Sequence changes in a nanobody designed against UPF0212 protein ENP88_05795

The target was UPF0212 protein ENP88_05795 from Archaeoglobi.

Target sequence: MPDYIVAVQVGWIVKKVKSVEDAIRIAIAEAGKKLSPDLSFVRINVGTLDCPKCGSTFKSAFLVSKTALVGLVLEMKVFNAQSKEHAERIAKREIGKRMPNIAIEVLDVKEI

Starting nanobody (VHH), numbered sequentially like the target: EVQLVESGGGLVQAGGSLRLSCVASGIGVLLLDMAWYRQPPGNERDWVATITHRGTYYADSVKGRFTVSRDNAKNTLYLQMNSLEPEDTATYYCWDAIKEIWGQGTLVTVSS

Structure prediction before any mutation:
């Protein structure tokens, strides 16, 4: 059975921060802690947003009144799945176990 | 580590077409938010096209002539360039916006 790489997006709330840069750093660290130790192999990056007028991409992070919302992209290798759909379900389930009450959106999946 | 390598550049007459490829190397690579930039001789790097989960976007100067696409089964980002003009002469770079990685570039020369 093939292995898959699954990318998901989660929204991460960081409280009591003064800058977007700090919020991103904290979000990555907190998400990493939630995934450790069983899912420490999952790669964590900040997601992007795009400007349709200028084509620029920028980091998915918003700061309002010392609370930030950070979009994180998690890339998880899923071993021996039956299909792309099965790999997606495994990734959502395993990440969801460690991140309760957080919506998880699948961005893409690829056989590897 | 992930590396991006562009290819498909060369000399082409005005009105002609080229397809550029950007191949990502590395284990478990997934192309998500990707872009093409170009640097004309003696000038700054300009945005050309972006592909994300949310859609595709183009600089006004290439809209209708260029098409960005990706094939994650082949770890490849493409730029189809039609109706080429001498002003399209540049070194073309691919960019992974999530991992913040540039390719090394491929030269396109459009002659009259």
């Amino acid at each position: 059975m093939p292995d898959y790489i699954v990318a998901v997006q989660v929204g991460w709330i960081v409280k009591k921060v003064k800058s977007v840069e700090d919020a991103i750093r904290i979000a990555i660290a907190e998400a990493g802690k939630k995934l450790s130790p069983d899912l420490s192999f999952v790669r964590i990056n900040v997601g992007t947003l795009d400007c349709p007028k200028c084509g620029s991409t920028f980091k998915s992070a918003f700061l309002v009144s010392k609370t930030a919302l950070v979009g994180l992209v998690l890339e998880m290798k899923v071993f021996n799945a039956q299909s792309k759909e099965h790999a997606e379900r495994i990734a959502k389930r395993e990440i969801g176990k460690r991140m309760p009450n957080i919506a998880i959106e699948v961005l893409d999946v690829k056989e590897i | 580590e992930v590396q991006l390598v562009e290819s498909g550049g060369g000399l082409v007459q005005a009105g002609g077409s080229l397809r550029l490829s950007c191949v990502a190397s590395g284990i478990g690579v997934l192309l998500l938010d990707m872009a093409w930039y170009r640097q004309p001789p003696g000038n700054e790097r300009d945005w050309v096209a972006t592909i994300t989960h949310r859609g595709t976007y183009y600089a006004d100067s290439v809209k209708g002539r260029f098409t960005v696409s990706r094939d994650n089964a082949k770890n490849t980002l493409y730029l189809q360039m039609n109706s080429l003009e001498p002003e399209d002469t540049a070194t073309y770079y691919c960019w992974d916006a999530i991992k913040e990685i540039w390719g090394q570039g491929t030269l396109v020369t459009v002659s009259s």

All structures and effects on binding were computed, not measured.

(1) The first mutant combined L32Y in CDR1 with T52Y and H53Y in CDR2. Binder L32 had packed against target A7 and binder H53 against target L107, while binder T52 grazed target D50. Predicted binding was far weaker than for the parent sequence. No reliable pose emerged, possibly because three tyrosines crowded the interface.

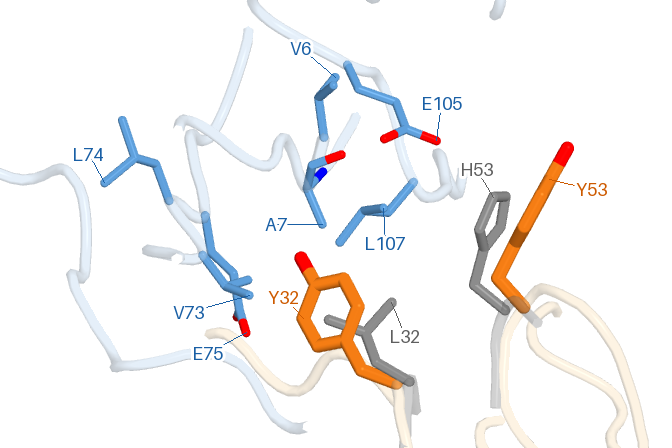
L32Y and H53Y overlaid on the parent pose near target A7 and L107, with old side chains gray, new ones orange and target residues blue. Only one of the repeated predictions is pictured each time, with dashes for its possible hydrogen bonds; only those that persist from model to model count as bonds in the text.

(2) L32M changed the binder's contact with target A7, and R54Y replaced a CDR2 arginine that formed a salt bridge with target D50 and hydrogen-bonded to the backbone of target T48. Predicted affinity fell sharply. The binder could not be placed with confidence. Losing the charge pair may have contributed, although neither change was tested alone.

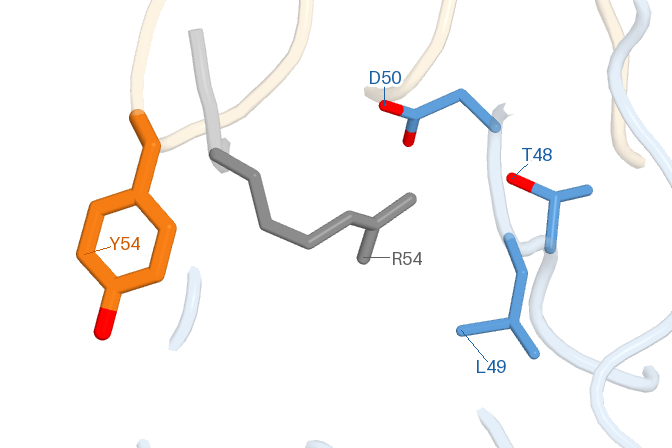
R54Y overlaid on the parent pose near target T48, L49 and D50.

(3) H53W enlarged the binder ring resting on target L107. The mutant was a weaker predicted binder than the parent sequence. The tryptophan still lay against that leucine, but binder K99 came close to target R43, so repulsion between positive charges may have been responsible.

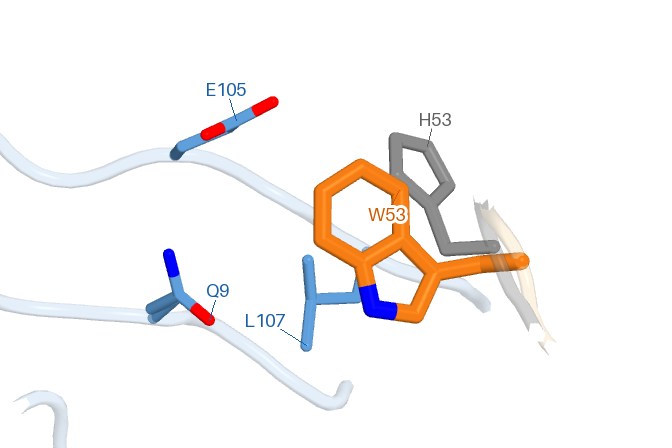
H53W with target Q9, E105 and L107.

(4) L30I changed a CDR1 leucine that contacted target I5, A7, D108 and K110. It strengthened predicted binding, and the mutant became the parent sequence. The isoleucine gave up target A7 but reached target E75 and V109, while binder I98 gained packing on target G47 and T48. Its shape apparently suited this strand surface better than that of leucine.

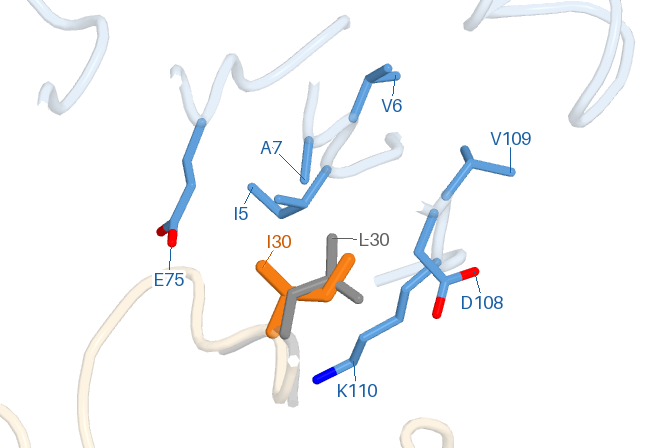
L30I with target I5, A7, E75, D108, V109 and K110.

(5) D33E lengthened a CDR1 side chain hydrogen-bonded to target T48, and A97T replaced a CDR3 alanine that lightly brushed target T48 and T57. Predicted affinity was about level, and the parent sequence was kept. Binder T97 packed on both threonines, and binder E33 kept the hydrogen bond but approached the like-charged target D50. Binder R54 and Y57 lost their interactions with that aspartate, so gains and losses may have cancelled.

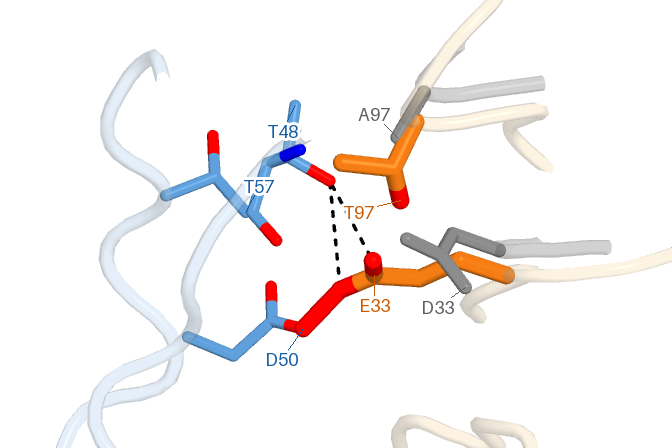
A97T and D33E with target T48, D50 and T57.

(6) G28R in CDR1 was combined with D33I and with E100H in CDR3. The original residues had provided, respectively, a backbone hydrogen bond to target R43, a hydrogen bond to target T48 and a salt bridge with target K59. The mutant was predicted to bind far more weakly and had no dependable pose. An arginine near target R43 and K77 could have been repelled, but the other changes also removed polar partners.

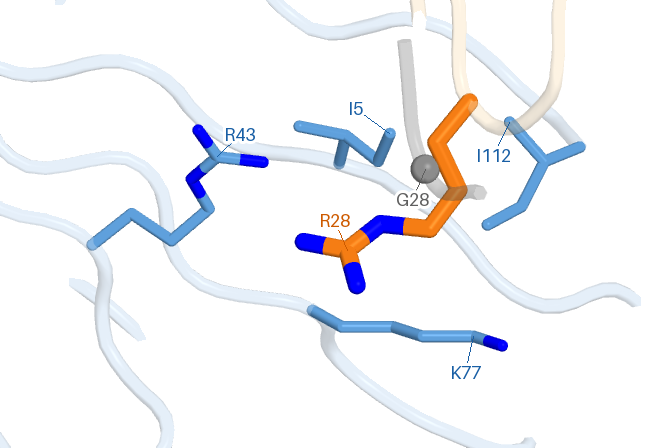
G28R with target I5, R43, K77 and I112.

(7) I30L restored leucine at the binder position beside target I5, D33T replaced the partner of target T48, and E100Q neutralized the partner of target K59. These changes weakened predicted binding. Binder L30 lost target E75 and V109, T33 made only glancing contact and Q100 made none consistently. Binder R54 and Y57 also released target D50. The result agreed with the earlier preference for isoleucine without isolating it.

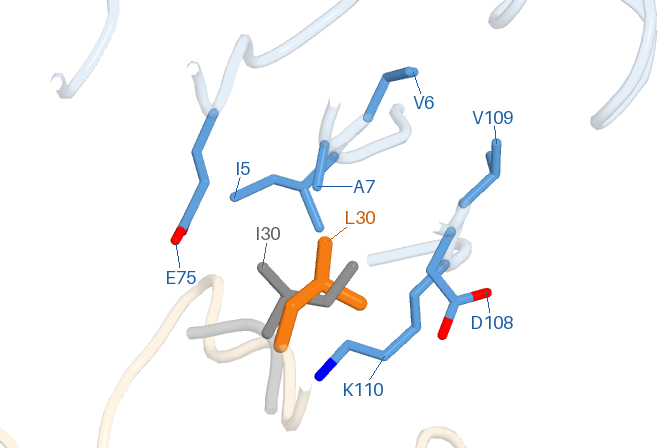
I30L with target I5, A7, E75 and V109.

(8) G28Y added a side chain where the binder backbone bonded to target R43, and T50N replaced a CDR2 threonine that skimmed target G55 and T57. Predicted affinity rose, and both changes entered the parent sequence. Binder Y28 kept the backbone bond, packed on target I5, K77 and I112, and hydrogen-bonded to the lysine. Binder N50 bonded to target D50, while binder Y57 lost its bond there. The added ring packing, the new polar contacts or both could explain the gain.

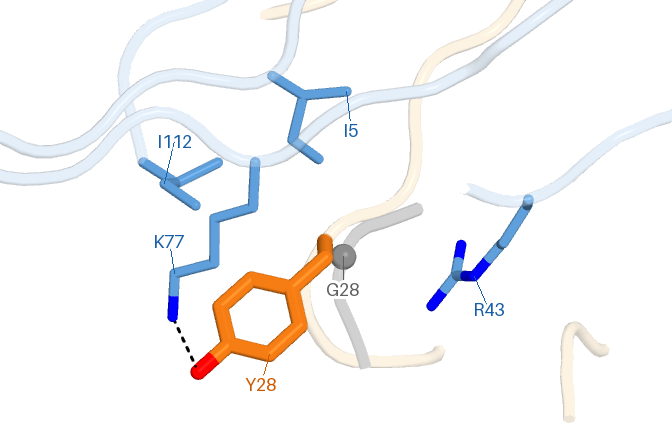
G28Y with target I5, R43, K77 and I112.

(9) V29K changed a CDR1 residue whose backbone hydrogen-bonded to target K110. The mutant was a poorer predicted binder than the parent sequence. That bond survived, but binder Y28 lost its hydrogen bonds to target R43 and K77 and its packing on target I112. A positive charge near target K110 may have unsettled the loop.

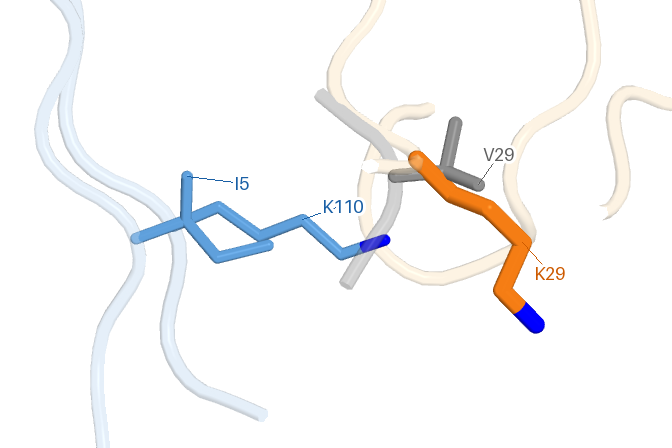
V29K with target I5 and K110.

(10) A97L enlarged the CDR3 alanine, which now packed on target T48. Predicted binding was essentially unchanged, and the change was not retained. The leucine added packing on target T57 and a backbone hydrogen bond to target T48. These gains were perhaps offset by the loss of hydrogen bonds from binder D33 to target T48 and from binder Y28 to target K77.

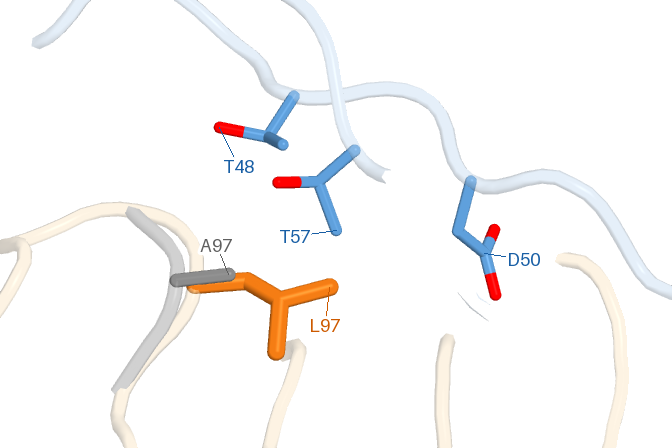
A97L with target T48, D50 and T57.

(11) I30M, R54S and I98T were combined. Binder I30 had packed around target I5 and E75, binder R54 had engaged target T48, L49 and D50, and CDR3 residue I98 had rested on target N45. Predicted affinity dropped steeply. Binder M30 lost target E75, binder S54 offered target D50 only a hydrogen bond in place of the salt bridge, and binder T98 stayed on target N45. Binder N50 and framework residue W47 also lost contacts, suggesting a cumulative cost despite new packing on target F58.

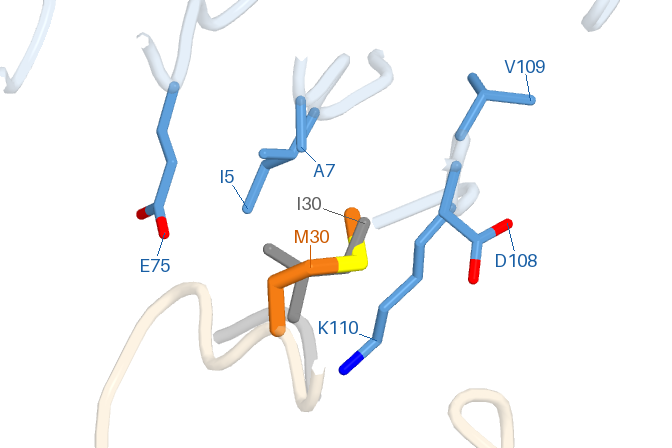
I30M with target I5, E75, D108, V109 and K110.

(12) Y28I and I30E replaced both binder residues covering target I5, and T52Y enlarged the threonine at the edge of target D50. The mutant was far weaker than the parent sequence in predicted binding, and its pose was unresolved. A glutamate between target E75 and D108 would probably be repelled, although the other changes could also have contributed.

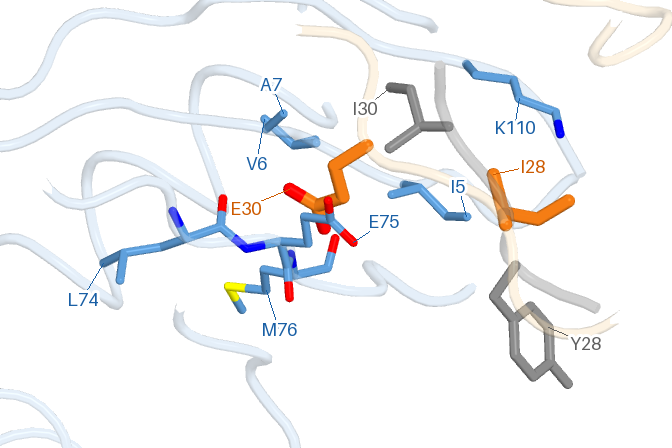
I30E and Y28I overlaid on the parent pose near target I5, E75 and K110.

(13) I30V shortened the binder side chain on target I5, R54G removed the one paired with target D50, and I98Y placed a ring at the contact with target N45. Together they greatly weakened predicted binding. No credible pose was obtained, leaving lost packing, lost charge and crowding as possible causes.

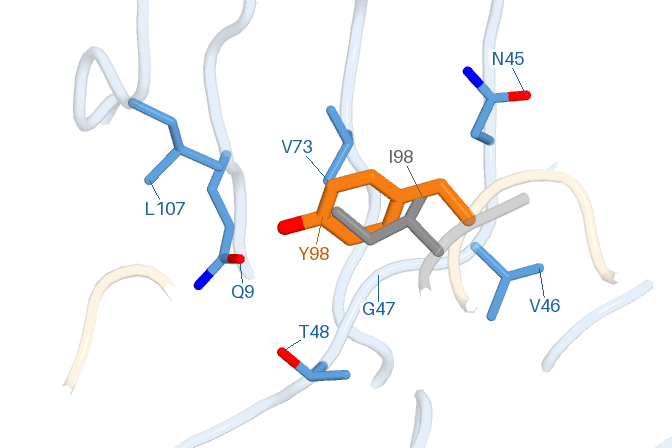
I98Y with target N45, G47, T48 and V73.

(14) Y57N replaced a CDR2 tyrosine lying against target D50 and P52. Predicted affinity stayed about the same, and the parent sequence was kept. The asparagine still touched the proline and hydrogen-bonded to the aspartate, which may have compensated for the missing ring.

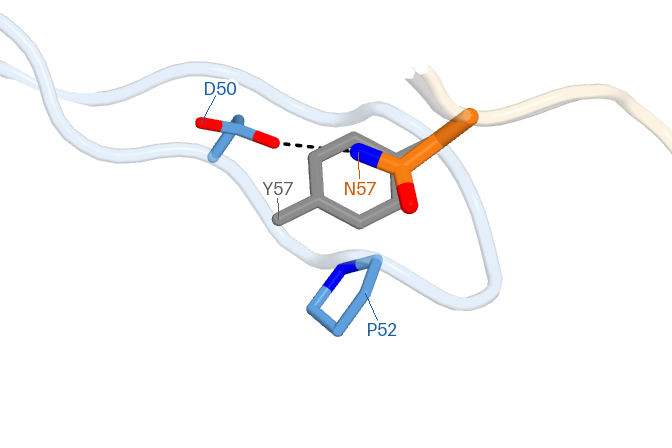
Y57N with target D50 and P52.

(15) T52H, H53W and E100D changed the binder residues that, respectively, grazed target D50, packed on target L107 and paired with target K59. The mutant was a stronger predicted binder and became the parent sequence. Binder H52 packed on target D50 and hydrogen-bonded to the backbone of target T48, a bond that binder R54 gave up. Binder W53 stayed on target L107, binder W95 gained target T57, and binder D100 had no stable contact. Because H53W alone had been unfavorable in an earlier background, H52 was a plausible but unproven source of the gain.

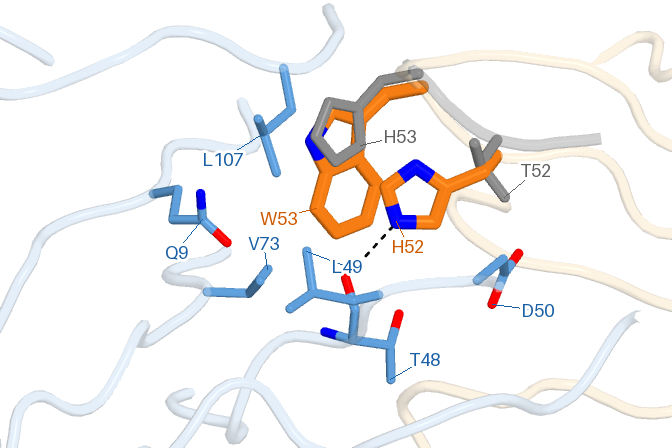
H53W and T52H with target T48, D50 and L107.

(16) W53F, Y57F and I98F put phenylalanine at the binder positions touching, respectively, target L107, target D50 and P52, and target N45, G47 and T48. Predicted binding became far weaker, with no trustworthy pose. The ring at binder position 98 may have been too bulky, but its effect was not isolated.

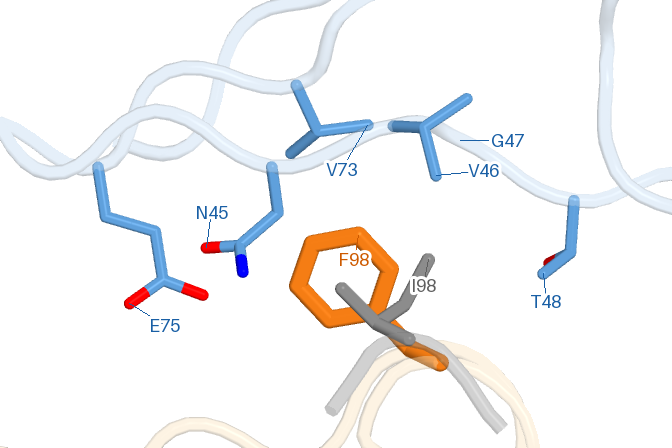
I98F with target N45, G47, T48 and V73.

(17) R54L removed an arginine that now formed a salt bridge with target E105, and I98F replaced the isoleucine on target N45, G47 and T48. Predicted affinity fell heavily, and the pose was again uncertain. Either the lost charge or the larger side chain could have been responsible.

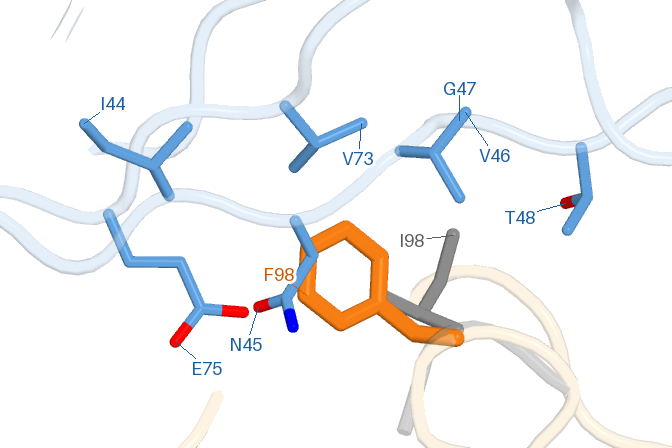
I98F overlaid on the parent pose near target N45, G47 and T48.

Mutant 15 was the best design overall, carrying G28Y, L30I, T50N, T52H, H53W and E100D. Its interface was modelled with confidence, and its predicted binding far exceeded that of the starting nanobody.

Final sequence: EVQLVESGGGLVQAGGSLRLSCVASGIYVILLDMAWYRQPPGNERDWVANIHWRGTYYADSVKGRFTVSRDNAKNTLYLQMNSLEPEDTATYYCWDAIKDIWGQGTLVTVSS

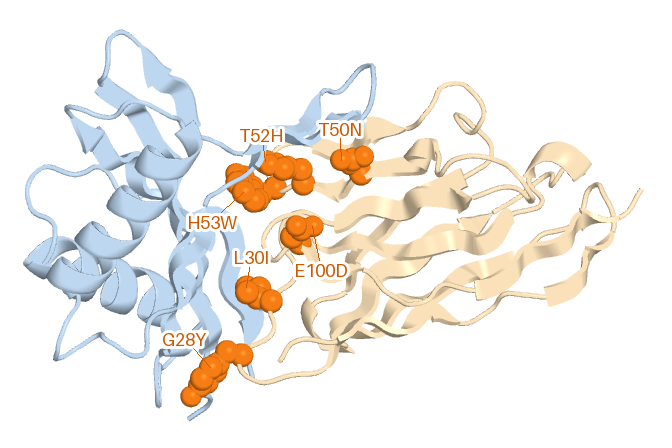
The final complex, with the target pale blue, the binder pale orange and side chains differing from the start as orange spheres.

Overall, the predictions favored nonpolar packing on the target strands around I5 and polar partners around target T48 and D50. Isoleucine at binder position 30 was the only change shown to help on its own. Y28, covering target I5 and K77, was favored together with N50, which joined H52 at target D50. Binder V29, N72 and N75 hydrogen-bonded to target K110, and binder K99 paired with target E75. Binder L32 on target A7, W53 on target L107 and W47 on target C54 and G55 supplied further packing.

The predictions also favored keeping a positive charge at binder position 54 and isoleucine at 98, since every mutant replacing either fared far worse, though always with other changes present. Binder positions 57 and 97 tolerated asparagine and leucine, respectively, without gain. Lysine at binder position 29 was disfavored, as were combinations containing arginine at 28, glutamate at 30, tyrosine at 52 or an aromatic ring at 98.